# Notebook: a four-stranded minibinder on a DUF3211 domain

## The target and its site

The target is a DUF3211 domain-containing protein from Thermofilum sp.; the sequence shown may be one domain of it.

Target sequence: MQNFRLANPEALVDIYRRVAQEAAPAKNVSRGGADLRKLDEAGSNLELVITYVYKPGRFAKEKTVVAVVPVKRAENGVFVGEVGATVIRVLSMKKGNLEEEWSGSLEEAKAQLPEVVGAFEADMEALTKTLSKRS

The binder is a 91-residue minibinder that meets the target mainly through its own four strands.

Starting binder sequence: MSIEELLREFGRAVVEKRRRGELNFEAVERIYERILGDHTEEIRANLASAPDDFDEDSLTFIFEYVRGRRFFIYHVVVSKDGEIILAVYEV

This is the structural model for those sequences.
């Protein structure tokens, strides 16, 4: 899984949204929104937050799946999306509350949520290709 | 008007349409535009949760809300008896 790189993180969400809009449908998976948030005042540590809705079958309840991709400024000033360091969070409704049911690494999530991780990996591959063409 | 007030208003409009037998995907899109259309930069609906089965006992509508640097996921759950449950998770 390749990292993505870009000079201007302000454009990242709009580019991702175009990628997601053009993506092939994924079975049992709907694509939600995305945003980029800052973790520090310097803007050197960011996160790309991507939402999926997963319904694995007629008898399973819907789950909200959040992929959190670290996006960090390297010494040369280019931002690097560390796709392999993505954290996957699974939310479910329990007694009127949204609770984190599960969280794990991308590798752990692949075993538990293969359809969502498959969609995520395809989206990240497309994003990486798109950002490479813009450089 | 707060995000919670807007989402409860959305839920009430869904309850009304369901009670009249008029709830479908197009109706939900119209409710979303009417109640939340001025807030689309900060409130996004993911309508995938309900379009095929509006006759279920409980309908879940998922919204993503951005406020500054904070990201929230809301569920608006509408029961068949008209009760509205609003739940939130901050990412």
């Amino acid at each position: 899984m390749q990292n993505f790189r870009l000079a201007n993180p302000e454009a990242l969400v709009d580019i991702y949204r175009r990628v997601a809009q053009e993506a092939a449908p994924a079975k049992n998976v709907s694509r939600g929104g995305a945003d980029l948030r800052k973790l520090d005042e310097a803007g050197s540590n960011l996160e790309l937050v991507i939402t999926y809705v997963y319904k694995p079958g007629r008898f399973a309840k819907e789950k909200t799946v959040v992929a959190v991709v670290p996006v960090k400024r390297a010494e040369n000033g280019v931002f690097v999306g560390e796709v392999g360091a993505t954290v996957i969070r699974v939310l479910s409704m329990k007694k009127g509350n949204l609770e984190e049911e599960w969280s794990g690494s991308l590798e752990e999530a692949k075993a538990q949520l293969p359809e969502v991780v498959g969609a995520f990996e395809a989206d990240m591959e497309a994003l990486t290709k798109t950002l490479s063409k813009r450089s | 008007m707060s995000i919670e007030e807007l989402l409860r208003e959305f839920g009430r409009a869904v309850v009304e349409k369901r009670r009249r037998g008029e709830l479908n995907f197009e109706a939900v899109e119209r409710i979303y535009e009417r109640i939340l259309g001025d807030h689309t930069e900060e409130i996004r609906a993911n309508l995938a949760s309900a379009p095929d089965d509006f006759d279920e006992d409980s309908l879940t509508f998922i919204f993503e809300y951005v406020r500054g640097r904070r990201f929230f996921i809301y569920h608006v759950v509408v029961s068949k008896d008209g009760e509205i449950i609003l739940a939130v998770y901050e990412v």

The site is largely strand. One part runs from Ser30 to Lys38, with Gly32, Gly33 and Asp35 along it. Beside it lie nonpolar residues such as Val49, Val66, Leu91, Met93 and Leu98. Charges are mixed: Arg17, Arg37 and Arg89 are positive, while Asp35, Asp40 and Glu100 are negative.

Both the structures and the binding verdicts in these notes are computed; none is a laboratory measurement. The starting design is the first baseline.

## Across the binder's sheet

Trial 1 combines four mutations: arginine 44 to glutamate, serine 49 to lysine, threonine 60 to arginine and tyrosine 89 to valine. In the baseline, the binder's Arg44 sits near the target's Arg17, a like-charge pairing. Ser49 has no lasting contact, and Thr60 only grazes Glu62. Tyr89, on strand 4, packs against Leu91, Leu98 and Glu100 and hydrogen-bonds to Glu100. The four together / the target: predicted far less favorable. The baseline stays. The model gives no reliable placement, so new contacts can't be read. Valine has neither tyrosine's ring nor its hydroxyl, which may contribute, but the set doesn't separate the causes.

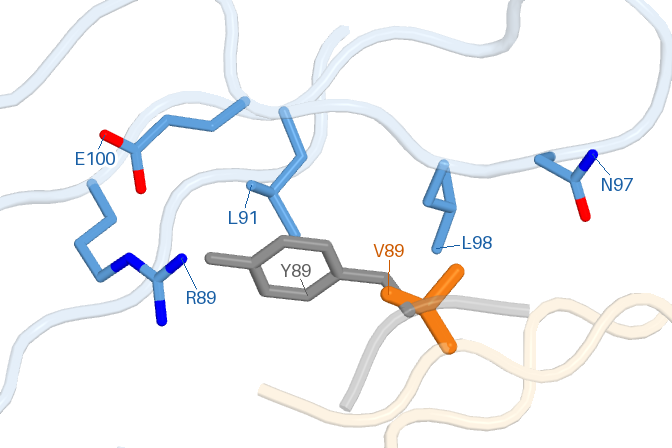
Tyrosine 89 to valine on the binder, old side chain gray and new one orange, with target residues Arg89, Leu91, Asn97, Leu98 and Glu100 in blue. Each close-up shows one of several predicted models, with close polar atoms joined by dashes; the text follows the consensus of the predictions, so the two can differ.

Trial 2 takes arginine 44 to lysine, glutamate 64 to arginine, phenylalanine 71 to tyrosine and alanine 87 to glutamate. Before the change, Glu64 packs on the target's Gly33, Phe71 on Asp35 and Val49, and Ala87 on Met93, Asn97 and Leu98; Arg44 is still near Arg17. Here's what the set does to this binder, as modelled: it leaves affinity about the same. The baseline is kept. Lys44 and Arg64 both form salt bridges with Asp35, Tyr71 hydrogen-bonds to it, and Glu87 keeps its packing while adding Gly96. The new polar contacts may be offset by costs elsewhere; the contacts alone don't settle it.

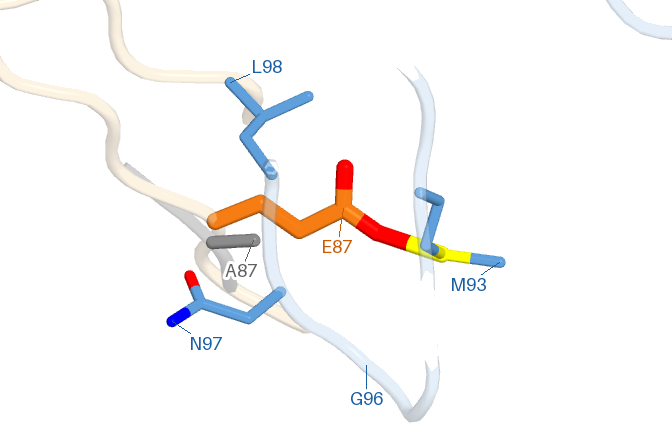
Alanine 87 to glutamate on the binder, with target residues Met93, Gly96, Asn97 and Leu98.

Trial 3 is a single mutation on strand 2, valine 66 to isoleucine. The binder's Val66 packs on the target's Asp35. With isoleucine 66, the overall complex is predicted to be about as tightly bound. The baseline stays. Ile66 packs on the same aspartate, and the likely reason for the small effect is that one aliphatic side chain replaces another of similar size.

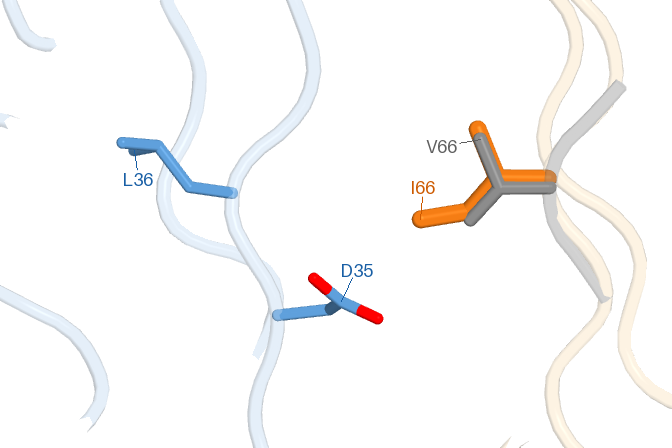
Valine 66 to isoleucine, with the old binder laid onto the new pose and target residues Asp35 and Leu36 drawn.

Trial 4 joins glutamate 64 to arginine, phenylalanine 71 to glutamine, isoleucine 73 to lysine and valine 91 to asparagine. Glu64 and Phe71 have the contacts already described; Ile73 packs on the target's Leu91, and the binder's Val91 on the target's Val66. According to the prediction, this set makes the binder much worse at holding the target. Nothing is carried forward. No dependable pose emerges to show new contacts. Three nonpolar side chains become polar or charged at once, a plausible burden on a partly nonpolar surface.

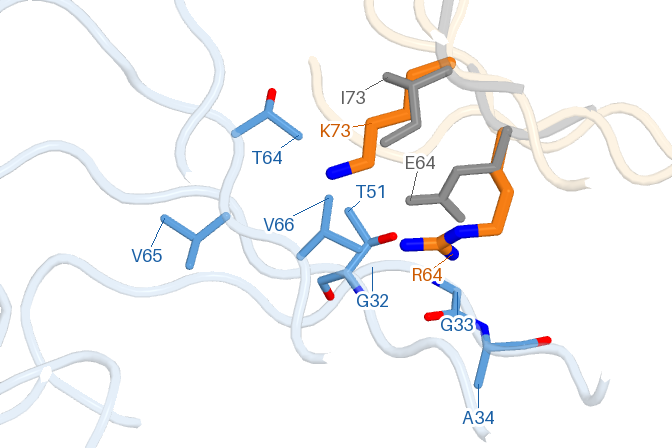
Isoleucine 73 to lysine and glutamate 64 to arginine, with the variant laid onto the earlier design's pose and target residues Gly32, Gly33, Ala34, Thr51, Thr64, Val65 and Val66 drawn.

Trial 5 changes arginine 44 to histidine, serine 49 to arginine, valine 66 to arginine and valine 91 to aspartate. In the baseline Arg44 lies near the target's Arg17, Ser49 is without steady contact, Val66 packs on Asp35 and Val91 on the target's Val66. This combination / the target: strongly unfavorable, by prediction. The baseline is unchanged. The modelled placement is too uncertain to read contacts from. Aspartate 91 would put a charge where a nonpolar side chain met valine, one possible cause among four.

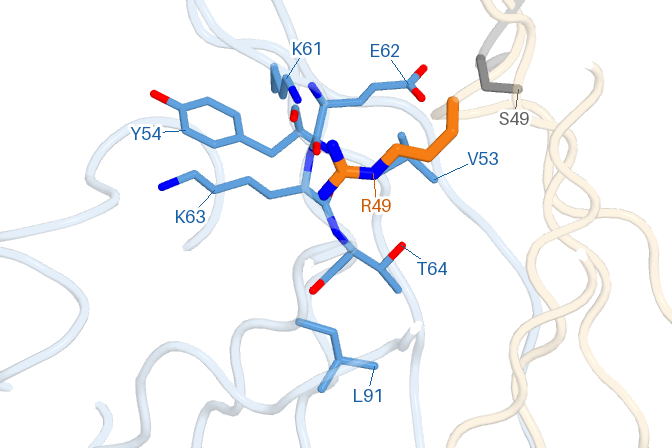
Serine 49 to arginine, with the variant laid onto the earlier design's pose and target residues Val53, Tyr54, Lys61, Glu62, Lys63, Thr64 and Leu91 drawn.

## Loops, strand 3 and strand 4

Trial 6 brings glutamate 56 to tyrosine, arginine 69 to tryptophan, phenylalanine 71 to histidine and valine 77 to isoleucine. Glu56 brushes the target's Lys55, Arg69 lightly meets Arg37, Lys38, Asp40 and Glu41, and Val77 skims Met93. Phe71 packs more firmly, on Asp35 and Val49. Here's what the group is expected to do to this binder: it lowers affinity. The baseline remains. The pose is not trustworthy enough to list replacement contacts. Histidine is more polar than phenylalanine, which may weaken the contact with Val49, though the other three changes could matter too.

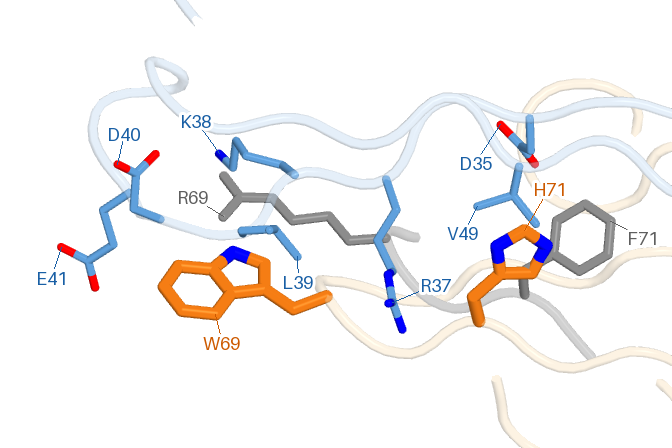
Arginine 69 to tryptophan and phenylalanine 71 to histidine, with target residues Asp35, Arg37, Lys38, Leu39, Asp40, Glu41 and Val49.

Trial 7 sets valine 66 to lysine, isoleucine 73 to methionine, histidine 75 to glutamine and tyrosine 89 to valine. Val66 packs on Asp35 and Ile73 on Leu91. His75 hydrogen-bonds to the target's Thr64 and packs on Met93 and Leu98; Tyr89 packs on Leu91, Leu98 and Glu100, with a hydrogen bond to Glu100. With these four, the overall complex is predicted to be far more loosely bound. The baseline holds. The model can't place the variant with confidence. Losing two aromatic rings from adjoining strands is a likely contributor, not an isolated one.

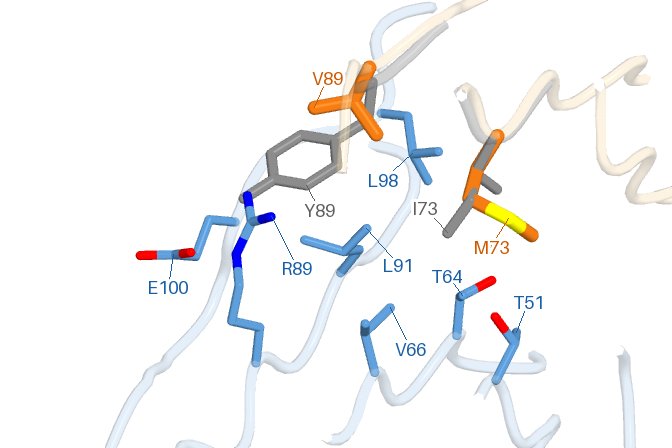
Tyrosine 89 to valine and isoleucine 73 to methionine, with target residues Thr51, Thr64, Val66, Arg89, Leu91, Leu98 and Glu100.

Trial 8 is glutamate 56 to arginine alone, in a loop where Glu56 just reaches the target's Lys55. According to the prediction, arginine 56 makes the binder about equally good at holding the target. The baseline stays. Arg56 forms a salt bridge with Glu62, and Tyr89 now packs on Arg89, but the binder's Val91 loses its packing on the target's Val66. Gains and losses may roughly cancel.

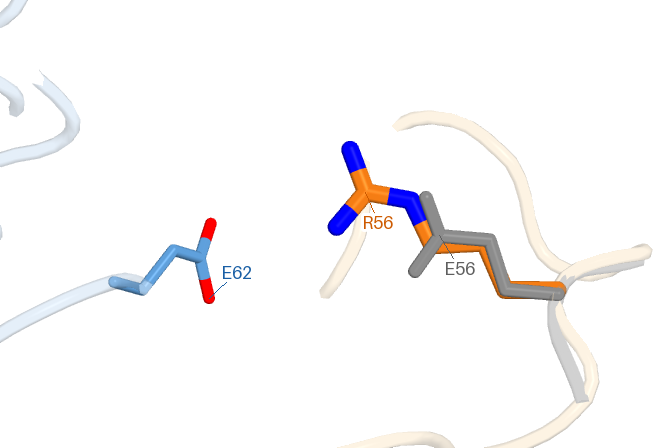
Glutamate 56 to arginine, with the old binder laid onto the new pose and target residue Glu62 drawn.

## Helix 2, two loops and strand 2

Trial 9 pairs three mutations away from steady contact, phenylalanine 25 to aspartate, histidine 39 to glutamine and aspartate 55 to glutamate, with valine 66 to isoleucine, whose old side chain packs on Asp35. The combination / the target: much more favorable, as predicted. All four mutations are carried forward as the new baseline. Residues 25, 39 and 55 still lack steady contact, and Ile66 still packs on Asp35. Elsewhere, Arg44 leaves Arg17 and its side chain hydrogen-bonds to the backbone of Leu36, Asn46 hydrogen-bonds to Asp35, and Ala48 and Gly33 pair backbone to backbone. Val91 loses its packing on the target's Val66. The new polar contacts may help, but which mutation brings them about is unresolved.

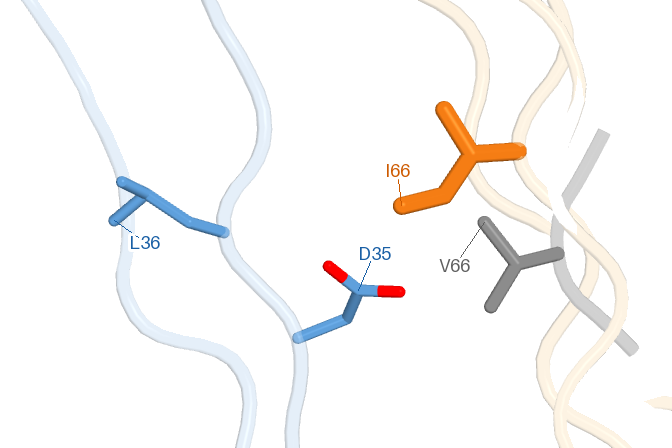
Valine 66 to isoleucine on the binder, with target residues Asp35 and Leu36.

## Strand 4

Trial 10 is tyrosine 89 to histidine. Tyr89 now packs on the target's Arg89, Leu91, Leu98 and Glu100, and hydrogen-bonds to Glu100. Here's what histidine 89 does to this binder, in the model: it lowers affinity. The baseline is retained. His89 still packs on Leu91, Leu98 and Glu100, but its hydrogen bond goes to the backbone of Leu98 instead. Arg69 gains packing on Leu39, and Glu64 loses packing on Ala34. The lost link to Glu100 is a likely part of the cost.

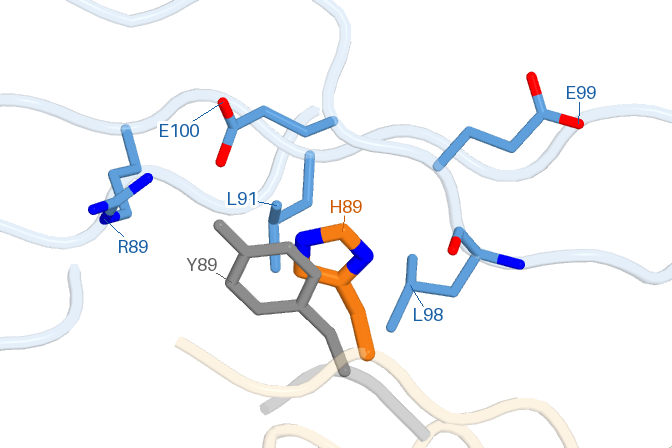
Tyrosine 89 to histidine on the binder, with target residues Arg89, Leu91, Leu98, Glu99 and Glu100.

Trial 11 is isoleucine 85 to glutamate, at a position that just grazes Gly96. With glutamate 85, the overall complex is predicted to be more tightly bound. The mutation joins the baseline. Glu85 itself has no steady contact. Ile62 loses packing on the target's Thr64, Glu64 its hydrogen bond to Thr51, and Ile73 its packing on the target's Val66. These contacts don't explain the improvement.

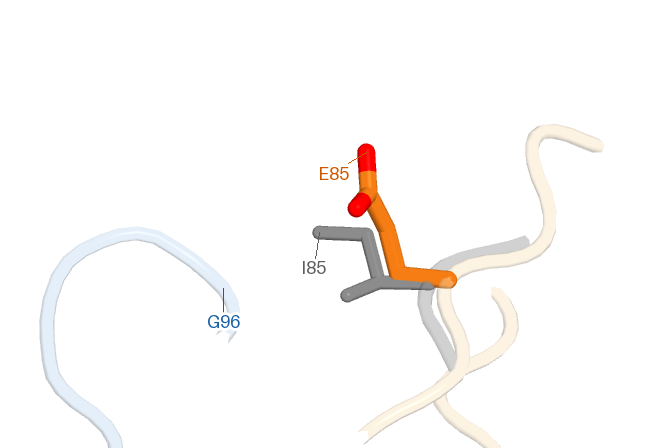
Isoleucine 85 to glutamate on the binder, with target residue Gly96.

## Strands 1 and 2 beside the target's Asp35

Trial 12 unites glutamate 41 to lysine, alanine 48 to tyrosine, glutamate 64 to lysine and valine 88 to alanine. The binder's Glu41 has no steady contact, and Val88 only skims Leu98. Ala48 pairs with Gly33 through backbone. Glu64 packs on Gly33 and Ala34, its side chain hydrogen-bonds to Ala34's backbone, and it sits near the like-charged Asp35. According to the prediction, the set makes the binder much worse at holding the target. The baseline stands. Lys64 gains a salt bridge with Asp35, and Tyr48 packs on Gly32, Gly33 and Thr51. Yet Arg44 loses its salt bridge with Asp35 and its bond to Leu36's backbone, and Asn46 its bond to Asp35. Tyrosine's bulk may disturb this close strand contact, though the set doesn't isolate it.

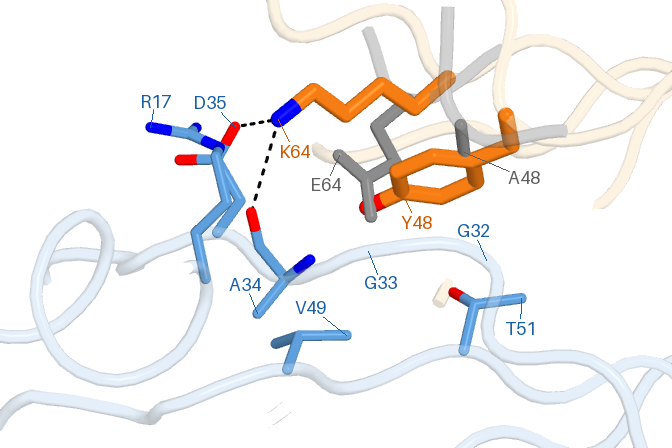
Glutamate 64 to lysine and alanine 48 to tyrosine, with target residues Arg17, Gly32, Gly33, Ala34, Asp35, Val49 and Thr51.

Trial 13 makes arginine 44 to glutamate, glutamate 64 to aspartate, arginine 69 to histidine and valine 91 to alanine. Arg44 has its salt bridge with Asp35 and its bond to Leu36's backbone; Glu64 has the contacts just listed. Arg69 packs on Leu39 and Asp40, and Val91's backbone hydrogen-bonds to Arg37. The four / the target: predicted heavily unfavorable. The baseline is untouched. No firm pose is available for comparison. Glutamate 44 would face Asp35 with like charge, a probable but unisolated penalty.

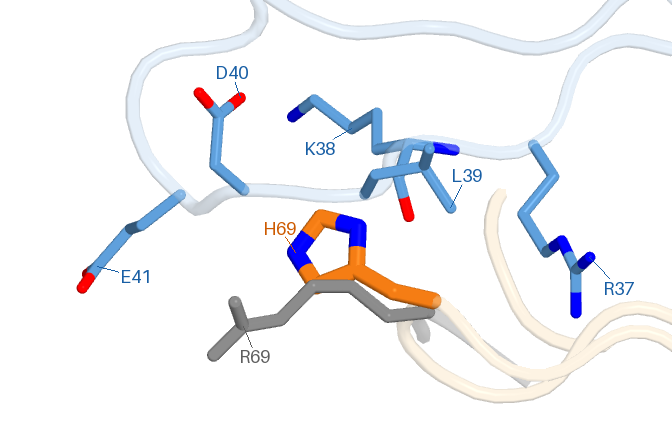
Arginine 69 to histidine, with the variant laid onto the earlier design's pose and target residues Arg37, Lys38, Leu39, Asp40 and Glu41 drawn.

## The loop at binder residue 41

Trial 14 is glutamate 41 to arginine alone; the binder's Glu41 has no steady contact with the target. Here's what arginine 41 is expected to do to this binder: it keeps affinity about the same. The baseline stays. Arg41 also makes no steady contact, which fits the small effect.

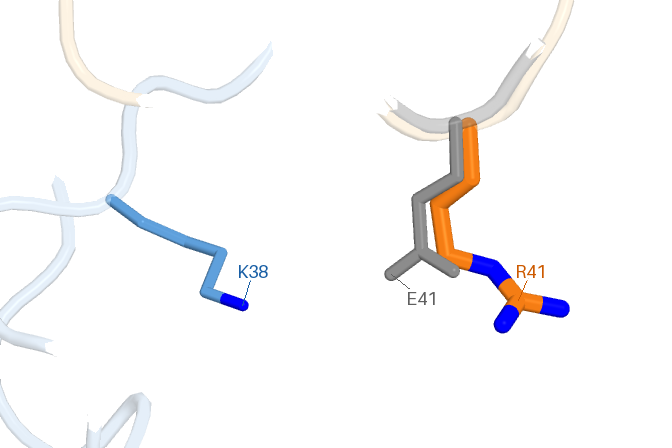
Glutamate 41 to arginine on the binder, with target residue Lys38.

## Strand edges and the loop at binder residue 69

Trial 15 groups asparagine 46 to serine, alanine 48 to serine, arginine 69 to tyrosine and tyrosine 89 to phenylalanine. Asn46 hydrogen-bonds to Asp35, Ala48 pairs with Gly33, Arg69 packs on Leu39 and Asp40, and Tyr89 combines broad packing with its bond to Glu100. With this set, the overall complex is predicted to be far more loosely bound. The baseline remains. Ser46 keeps the bond to Asp35, and Ser48 adds a side-chain bond to Gly33's backbone. Tyr69 packs on Lys38, Asp40 and Glu41, with hydrogen bonds to Arg37 and Glu41. Glu64 gains a bond to Thr51, but Arg44 loses Leu36. Phe89 keeps the packing and, lacking a hydroxyl, loses the bond to Glu100, a likely share of the cost.

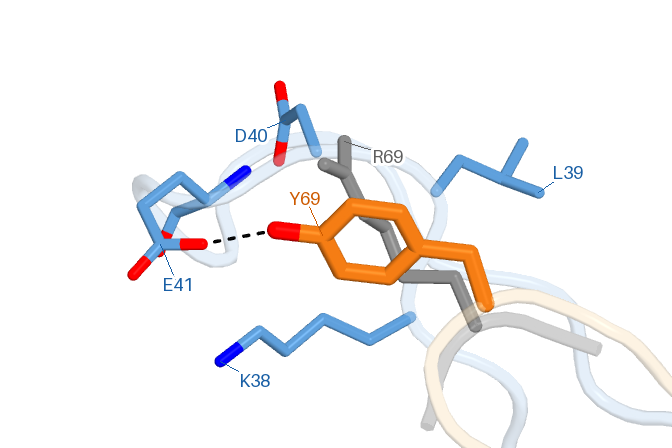
Arginine 69 to tyrosine on the binder, with target residues Lys38, Leu39, Asp40 and Glu41.

Trial 16 is asparagine 46 to tryptophan, replacing the side chain that hydrogen-bonds to Asp35. According to the prediction, tryptophan 46 makes the binder much worse at holding the target. The baseline stays. Trp46 packs on Asp35 without the hydrogen bond. Ala48 packs on Gly32 but loses its backbone pairing with Gly33; Glu64 gains Thr51 and loses Ala34 packing, while Arg69 packs on the target's Glu41. The large ring probably fits poorly where a small polar side chain sat.

Trial 17 is glutamate 64 to isoleucine. Glu64 packs on Gly33 and Ala34 and bonds to Ala34's backbone, despite nearby Asp35. Isoleucine 64 / the target: strongly unfavorable, in the model's estimate. The baseline is kept. Ile64 packs on Ala34 and Thr51, Arg69 reaches the target's Glu41, and Ile73 packs on the target's Val66, but Arg44 loses Leu36's backbone. Isoleucine's side chain can't hydrogen-bond, a likely reason for the loss.

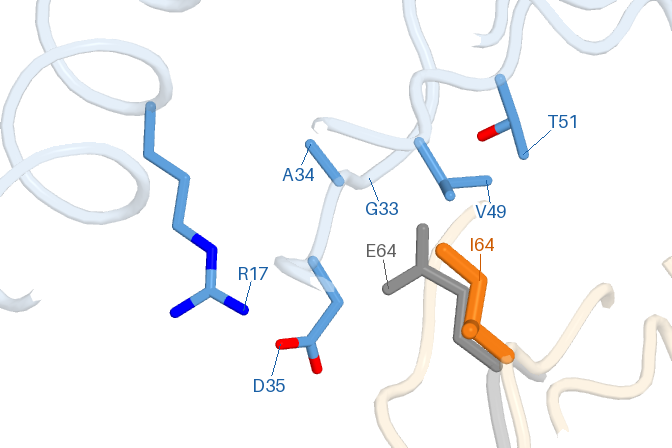
Glutamate 64 to isoleucine on the binder, with target residues Arg17, Gly33, Ala34, Asp35, Val49 and Thr51.

Trial 18 is arginine 69 to phenylalanine, at the loop position packing on Leu39 and Asp40. Here's what phenylalanine 69 does to this binder, by prediction: it leaves affinity about unchanged. The baseline stays. Phe69 packs on Lys38, Asp40 and Glu41, and its backbone hydrogen-bonds to Arg37. Glu64 gains a bond to Thr51, and Ile73 packing on Val66. The ring seems to replace arginine's packing adequately.

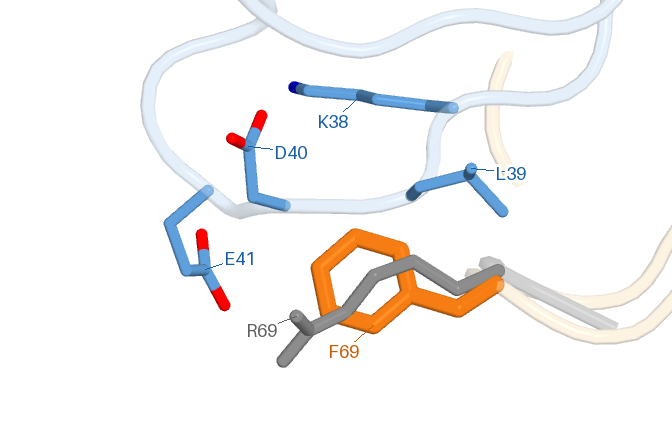
Arginine 69 to phenylalanine on the binder, with target residues Lys38, Leu39, Asp40 and Glu41.

Trial 19 assembles arginine 69 to glutamine, phenylalanine 71 to tyrosine, isoleucine 73 to leucine and histidine 75 to leucine. Arg69 packs on Leu39 and Asp40, Phe71 on Asp35, Arg37 and Val49, and Ile73 on Leu91 and Leu98. His75 packs on Leu98 and hydrogen-bonds to Thr64. With all four, the overall complex is predicted to be far more loosely bound. The baseline is unchanged. The variant's placement is too unsure to give contacts. Leucine 75 can't keep the side-chain bond to Thr64, one possible cause among several.

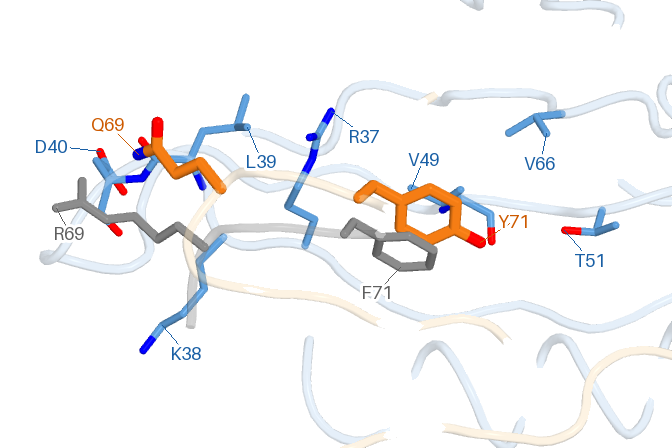
Arginine 69 to glutamine and phenylalanine 71 to tyrosine, with the variant laid onto the earlier design's pose and target residues Arg37, Lys38, Leu39, Asp40, Val49, Thr51 and Val66 drawn.

## The final complex

The overall best is the baseline from trial 11, predicted to bind far better than the start. It carries phenylalanine 25 to aspartate, histidine 39 to glutamine, aspartate 55 to glutamate, valine 66 to isoleucine and isoleucine 85 to glutamate.

Final binder sequence: MSIEELLREFGRAVVEKRRRGELNDEAVERIYERILGDQTEEIRANLASAPDDFEEDSLTFIFEYIRGRRFFIYHVVVSKDGEIELAVYEV

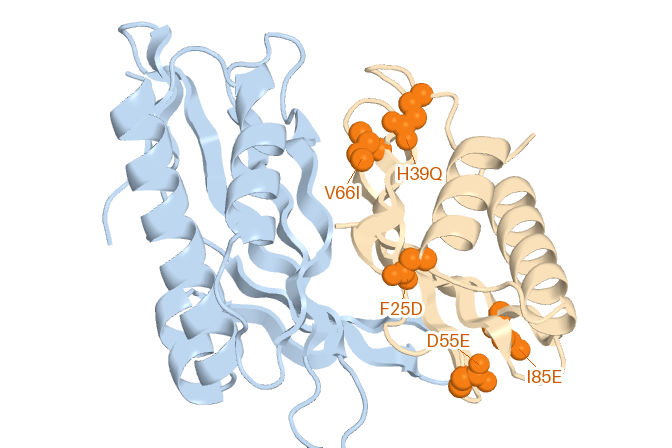
The whole final complex, with the target pale blue, the binder pale orange and the side chains that differ from the start shown as orange spheres.

## What this target wants from a binder

The predictions favor a polar grip around the target's Asp35 and its neighbors. Binder position 44 suits a positive side chain: arginine reaches Asp35 and Leu36, and lysine is tolerated in one set, while sets with glutamate or histidine fare far worse. Position 46 favors a small polar residue over tryptophan; serine keeps the contact but is tested only in a losing set. Position 48 favors a small residue beside Gly33, though its variants come only in combinations.

At position 64, glutamate is clearly preferred to isoleucine. Basic replacements have mixed results in sets, so a salt bridge with Asp35 is no guarantee of a gain. Position 66 accepts valine or isoleucine; lysine and arginine appear only in sets predicted to be far worse.

Against the nonpolar strands, phenylalanine 71, isoleucine 73 and histidine 75 are worth keeping, though no single mutation tests them. Tyrosine 89 has firmer support: it offers both a broad ring and a hydrogen bond to Glu100, and every replacement tried is predicted to be worse, histidine on its own. The loop at 69 is more forgiving, since arginine and phenylalanine score alike.

Away from firm contact, glutamate at 85 is favored over isoleucine, for reasons the contacts don't show. The changes at 25, 39 and 55 belong to a set predicted to be much better, so their separate worth is unknown. What to avoid is bulk at 46, loss of hydrogen bonding at 64 and 89, and, more tentatively, negative charge at 44.